Mutating a nanobody against a VRR-NUC domain-containing protein

The target is a VRR-NUC domain-containing protein from unclassified Muribaculaceae.

Target sequence: MNLESKIQNKIIKRYKAMGYLVVKISLCNLNGFPDLMLLKDGKASFVEVKRPGQQPRPLQEYRLKELRDAGFDAFVLTE

Starting nanobody, numbered sequentially along the chain: DVQLQASGGGSVQAGGSLRLSCVASQNIFNFYDMGWYRQVPGSQRERVALIAKDDLYYAGSVEGRFTISRDNAKNSIYLQMNNLKPEDSAVYYCRAVYSFIYWGQGTQVTVSS

Co-folded model of the target and the binder:
């Protein structure tokens, strides 16, 4: 398991403990789509996961913008 | 742990202006997402303004009247609120996202007719 997968698993565990339904997106027809969905209280959030010092790639930034324009909470978590 | 301290709320008449400030207890220059949310009693918090890296987002109801800004040297974000309306009355919360979602304690804005 590489470092990015370890970070994602840590975040998944954390948010499950906080009562979220956490969905890891492993296959999607849209390149650059966020790694995780966090579902709770009738709301969905989309999360791009990055290591310290890394920024989303331009396509990933574009996907986050599309999700925000569609009315969803979308953000970057850094571990 | 990151603590956010929001301030600058108060009472103002319609058409007036207020500037909210949010100071972080730690360096914020690596925080990708920072923003302002507001809540009236009985409703869910709603996004008012967001800085995502270089992109700015505003709720339609405040666009053209509110401006979010960021000062990394002061570990702060701001919300300049102009031409305030009674419907802008709410508790305003700042939010920052890094390893967790961090919330400030809120600051009350009250706009009277």
């Amino acid at each position: 398991m590489n470092l990015e997968s370890k970070i994602q698993n840590k975040i998944i565990k954390r948010y499950k403990a906080m009562g979220y339904l956490v969905v890891k997106i492993s296959l999607c027809n849209l390149n650059g789509f966020p790694d995780l969905m966090l579902l709770k209280d009738g709301k969905a959030s989309f999360v791009e996961v990055k290591r310290p010092g890394q920024q989303p790639r331009p396509l990933q930034e574009y996907r986050l913008k599309e999700l925000r324009d569609a009315g969803f909470d979308a953000f970057v978590l850094t571990e | 742990d990151v603590q956010l301290q929001a301030s600058g709320g108060g009472s103002v008449q319609a058409g007036g202006s207020l500037r909210l400030s949010c100071v972080a207890s730690q360096n914020i220059f690596n925080f990708y997402d920072m923003g302002w949310y507001r809540q009236v009693p009985g409703s869910q918090r709603e996004r008012v303004a967001l800085i995502a890296k270089d992109d700015l987002y505003y709720a339609g109801s405040v666009e053209g009247r509110f401006t979010i800004s960021r000062d990394n040297a002061k570990n702060s974000i701001y919300l300049q609120m102009n031409n305030l309306k009674p419907e802008d009355s709410a508790v305003y919360y700042c939010r920052a996202v890094y390893s967790f979602i961090y919330w400030g304690q809120g600051t009350q804005v009250t706009v009277s007719s």

All structures and effects on binding here are computed predictions, plausible but unmeasured.

The first candidate carries Val97Leu in the binder's CDR3, where valine rests against target Phe75 and Leu77. In the prediction, the change seems to hurt. No reliable bound arrangement emerges, so one can only infer that the longer leucine fits poorly. The starting nanobody remains the working design, on which candidates are built until one improves on it.

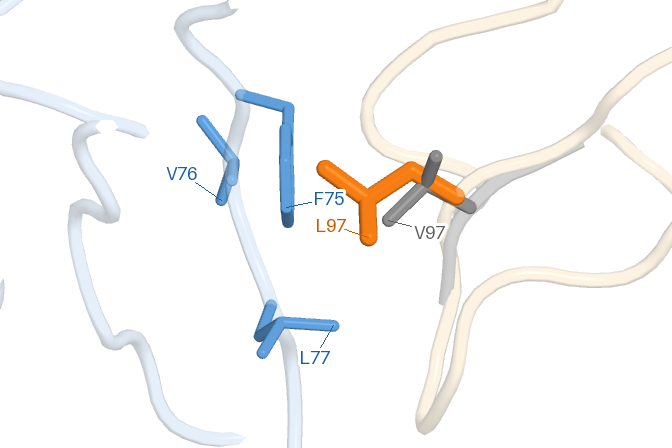
Val97Leu is overlaid on the working design's pose, with the old side chain gray, the new one orange, and target Phe75, Val76 and Leu77 blue. In every panel, a dashed line is a polar contact in that particular model; the text counts only contacts that most of the models share.

The next candidate pairs Val97Tyr, at the same hydrophobic spot, with Ser99His, where the serine's backbone hydrogen-bonds to target Arg14. Predicted engagement of the target wanes, and the binder's placement becomes uncertain. Two new rings may crowd the loop, though neither can be blamed alone.

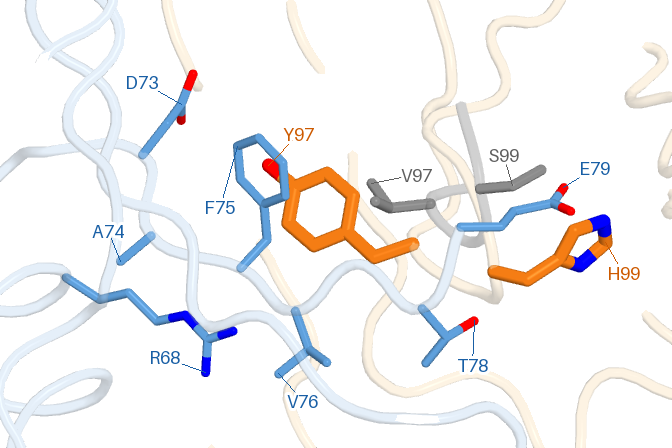
Val97Tyr and Ser99His appear with target Arg68, Asp73 through Val76, Thr78 and Glu79.

Phe100Gln replaces a CDR3 ring that lies against target Arg14. On this prediction, it would make binding weaker. No dependable complex forms, perhaps because glutamine lacks the broad aromatic face that suits an arginine.

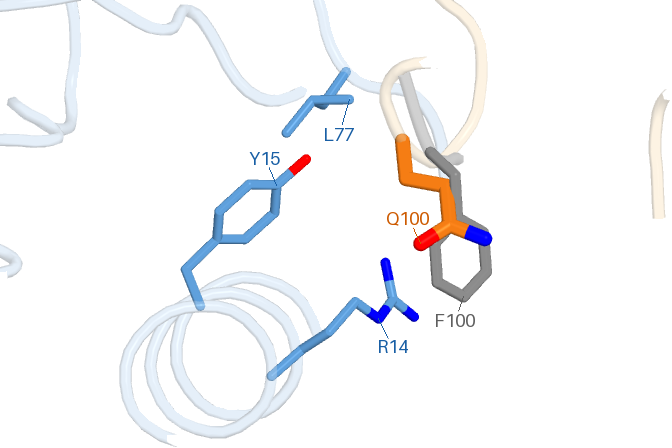
Phe100Gln is overlaid on the working design's pose near target Arg14, Tyr15 and Leu77.

Tyr32Leu and Asp33Gly come together in CDR1. The tyrosine touches target Pro56 and Val76, while the aspartate forms a salt bridge with target Arg68, touches Phe75 and hydrogen-bonds to the Val76 backbone. The pair seems to hurt modelled binding and leaves the pose unresolved. Losing the ring, losing the charge or loosening the loop could each contribute.

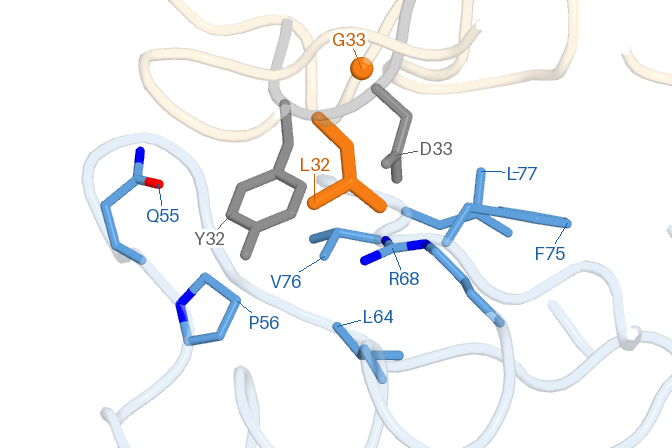
Tyr32Leu and Asp33Gly are overlaid on the working design's pose near target Pro56, Arg68, Phe75 and Val76.

Val97Leu now returns alongside Ile101Lys, whose original isoleucine also leans on target Phe75. Computed engagement wanes, with no trustworthy pose. Lysine is an unlikely replacement for a hydrophobic contact, but Val97Leu is unfavorable alone, so lysine's share is unknown.

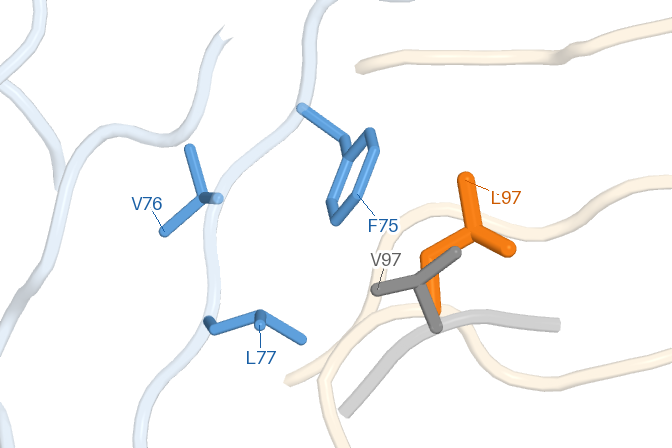
Val97Leu appears with target Phe75, Val76 and Leu77.

Tyr98Gly alters a CDR3 residue that both rests on target Thr78 and shares a backbone hydrogen bond with it. On this prediction, binding would be weaker. The binder finds no clear placement. Glycine can make the same backbone bond, so lost packing or added flexibility is the likelier cause.

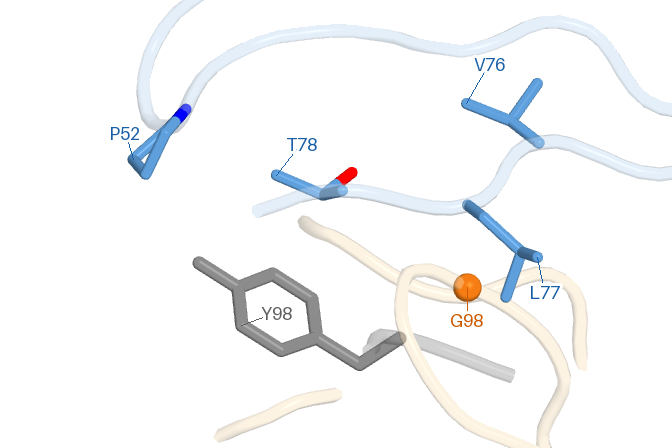
Tyr98Gly is overlaid on the working design's pose near target Pro52, Val76, Leu77 and Thr78.

Arg95Lys exchanges one positive residue for another in CDR3, where arginine forms a salt bridge with target Asp73. The change seems to hurt predicted binding, and the arrangement is left in doubt. Charge alone may be insufficient, since arginine reaches farther and can hydrogen-bond to both oxygens of a carboxylate.

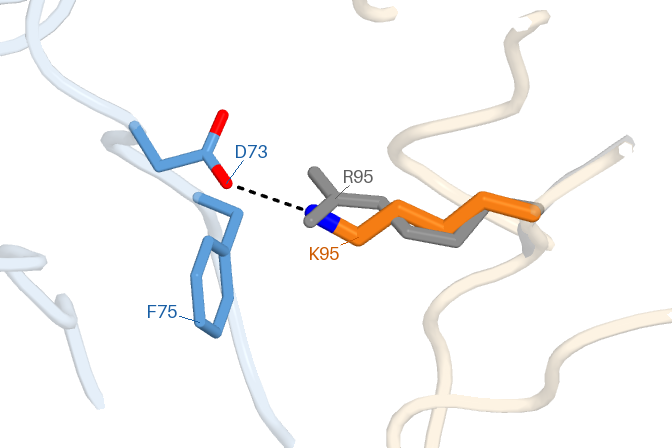
Arg95Lys appears with target Asp73 and Phe75.

Tyr32Ala and Arg95Ser shorten the tyrosine beside target Pro56 and Val76 and the arginine paired with target Asp73. Modelled engagement by this variant wanes. No convincing pose results; presumably the short side chains cannot reach the old partners, though their effects cannot be separated.

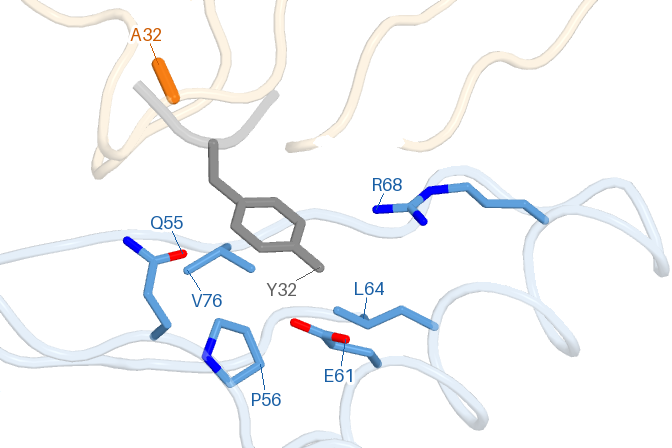
Tyr32Ala is overlaid on the working design's pose near target Pro56, Glu61, Arg68 and Val76.

Asp55Tyr changes a CDR2 residue that only grazes target Lys65. On this prediction, binding would be about the same. The tyrosine lies against target Lys65 and Arg68 and hydrogen-bonds to Asp69, but binder Tyr57 loses its packing on Arg68. Gain and loss may cancel, and the working design is still the starting sequence.

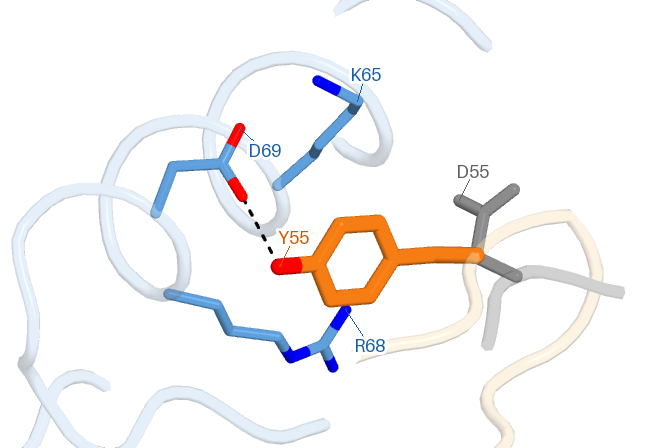
Asp55Tyr appears with target Lys65, Arg68 and Asp69.

Lys53Leu replaces a CDR2 lysine that touches target Glu61 and forms a salt bridge with it. The change seems to hurt in the prediction, which settles on no firm pose. A likely reason is that leucine offers the acidic side chain no countercharge.

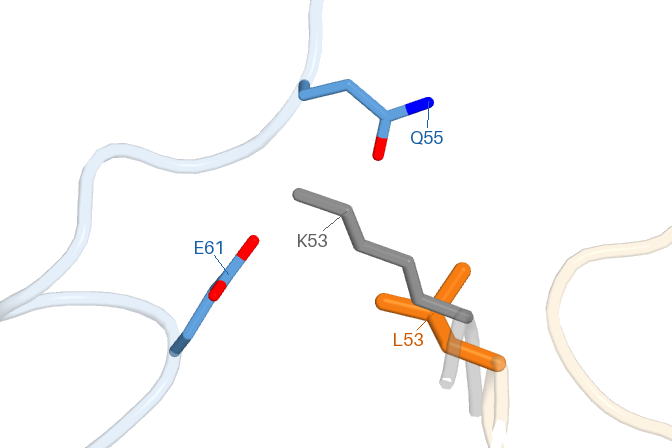
Lys53Leu appears with target Gln55 and Glu61.

Phe29Asp and Asn30Asp alter two CDR1 residues that make no consistent contact with the target. Predicted engagement intensifies greatly, and both mutations enter the working design. Neither aspartate makes a consistent contact either. Nearby, however, binder Tyr32 gains hydrogen bonds to target Glu61 and Arg68, plus packing against Glu61. Binder Asp33 loses its salt bridge to Arg68 and its contact with target Phe75, and binder Gln44 loses a hydrogen bond to target Lys43. The pair may reshape the loop to seat Tyr32 better, but which mutation matters is unknown.

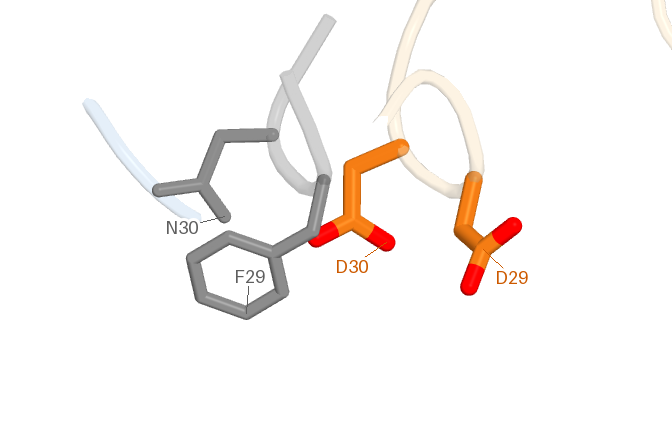
Phe29Asp and Asn30Asp appear with no target residue close enough to draw.

Tyr32Thr replaces the tyrosine that now hydrogen-bonds to target Glu61 and Arg68 and nestles among those residues, Phe75 and Val76. On this prediction, it would make binding far weaker. Threonine reaches only Val76, touching it and bonding to its backbone. Binder Asp33 regains its salt bridge and Tyr98 its backbone bond, but binder Arg47 and Asp55 lose salt bridges to target Asp73 and Lys65, and binder Ala52 leaves Arg68. Tyrosine probably spans the target's helix and strand as a smaller residue cannot, and it stays.

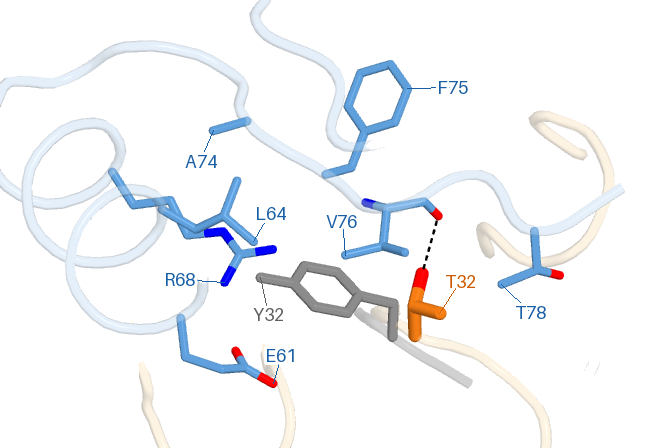
Tyr32Thr appears with target residues including Glu61, Arg68, Phe75 and Val76.

Ser99Gly removes a side chain that now touches and hydrogen-bonds to target Glu79, at a position whose backbone pairs with those of target Thr78 and Glu79. The change seems to help predicted binding and joins the working design. The backbone bonds survive, while the side-chain contacts go. Binder Arg47 also loses its salt bridge to target Asp73, and binder Tyr57 its hydrogen bonds to target Arg68 and Asp69. These losses do not explain the gain; glycine may let the backbones pair with less strain.

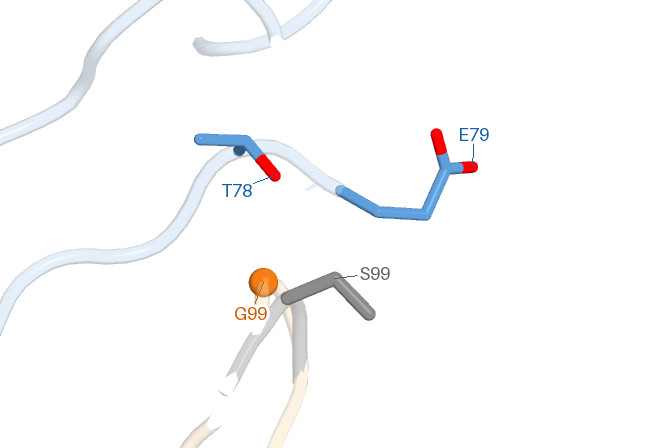
Ser99Gly appears with target Thr78 and Glu79.

Gly99Tyr puts a ring at that position, where glycine holds target Thr78 and Glu79 through its backbone. Computed engagement wanes sharply, so glycine stays. With no credible pose to inspect, the likely explanation is that bulk or reduced backbone freedom disrupts the pairing.

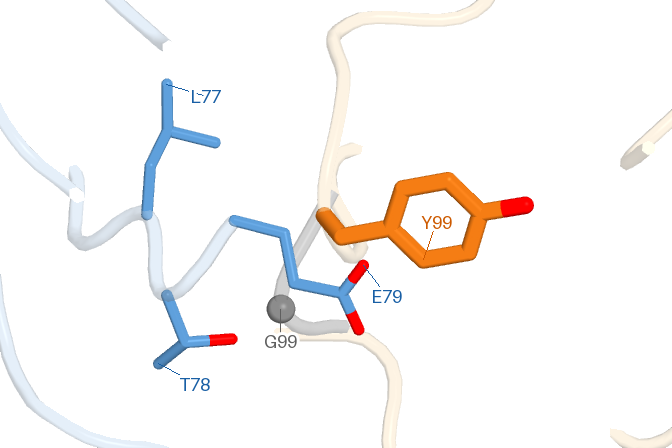
Gly99Tyr appears with target Leu77, Thr78 and Glu79.

Leu50Tyr changes a CDR2 leucine that by now only brushes target Arg68. On this prediction, it would make binding far stronger, and the working design takes it up. The tyrosine settles against Arg68, plausibly because an aromatic face suits arginine's flat, charged group. Binder Gln44 trades packing for a hydrogen bond with target Lys43, and binder Arg47 moves its hydrogen bond from the backbone of target Arg68 to that of Gly71. The gain comes even though target Asp73 loses contact with binder Tyr37 and now lies near the like-charged binder Asp33.

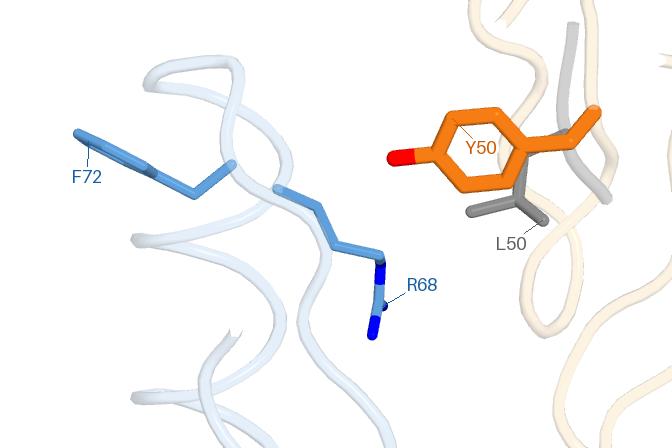
Leu50Tyr appears with target Arg68 and Phe72.

Gly99Arg introduces a positive side chain where glycine bonds to the backbone of target Thr78 and the acidic Glu79. The change seems to hurt modelled binding badly and is dropped. Arginine keeps the backbone pairing and touches Glu79, but forms no salt bridge and loses an additional hydrogen bond to Thr78. As with tyrosine, a large side chain may strain this close approach.

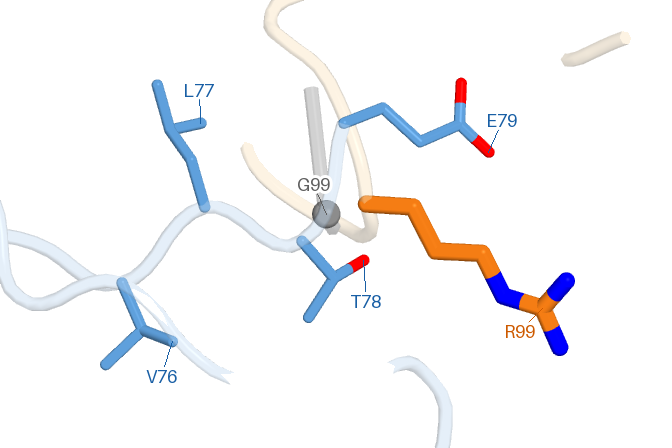
Gly99Arg appears with target Val76, Leu77, Thr78 and Glu79.

The best design overall carries Phe29Asp, Asn30Asp, Leu50Tyr and Ser99Gly. Its interface is modelled with confidence, and it is predicted to bind far better than the starting nanobody.

Final sequence: DVQLQASGGGSVQAGGSLRLSCVASQNIDDFYDMGWYRQVPGSQRERVAYIAKDDLYYAGSVEGRFTISRDNAKNSIYLQMNNLKPEDSAVYYCRAVYGFIYWGQGTQVTVSS

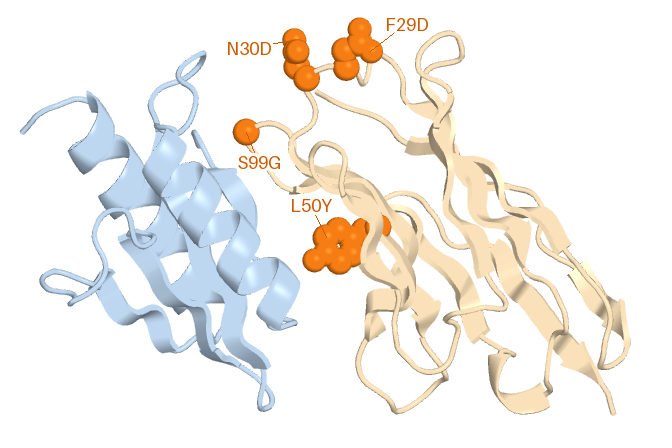
The whole final complex shows the target in pale blue, the binder in pale orange and the mutated side chains as orange spheres.

The predictions favor a binder that covers both the target's helix, from Glu61 to Asp69, and the stretch from Asp73 to Glu79. Along the helix, they favor tyrosines at binder positions 32, 50 and 57 gathered around target Arg68, with Tyr32 also reaching target Glu61, Phe75 and Val76. Binder Lys53 sits against target Glu61, while binder position 55 tolerates aspartate or tyrosine. Aspartates at binder positions 29 and 30 are favored as a pair, apparently indirectly.

Along the other stretch, the predictions favor binder Arg95 opposite target Asp73, branched hydrophobic Val97 and Ile101 on target Phe75, and Gly99 for backbone pairing with target Thr78 and Glu79. They also favor keeping the binder's Tyr98 and Phe100, the latter against target Arg14. In the binder, they argue against shrinking Tyr32, enlarging Val97, making position 53 hydrophobic, replacing Arg95 even with lysine, or placing a large side chain at position 99.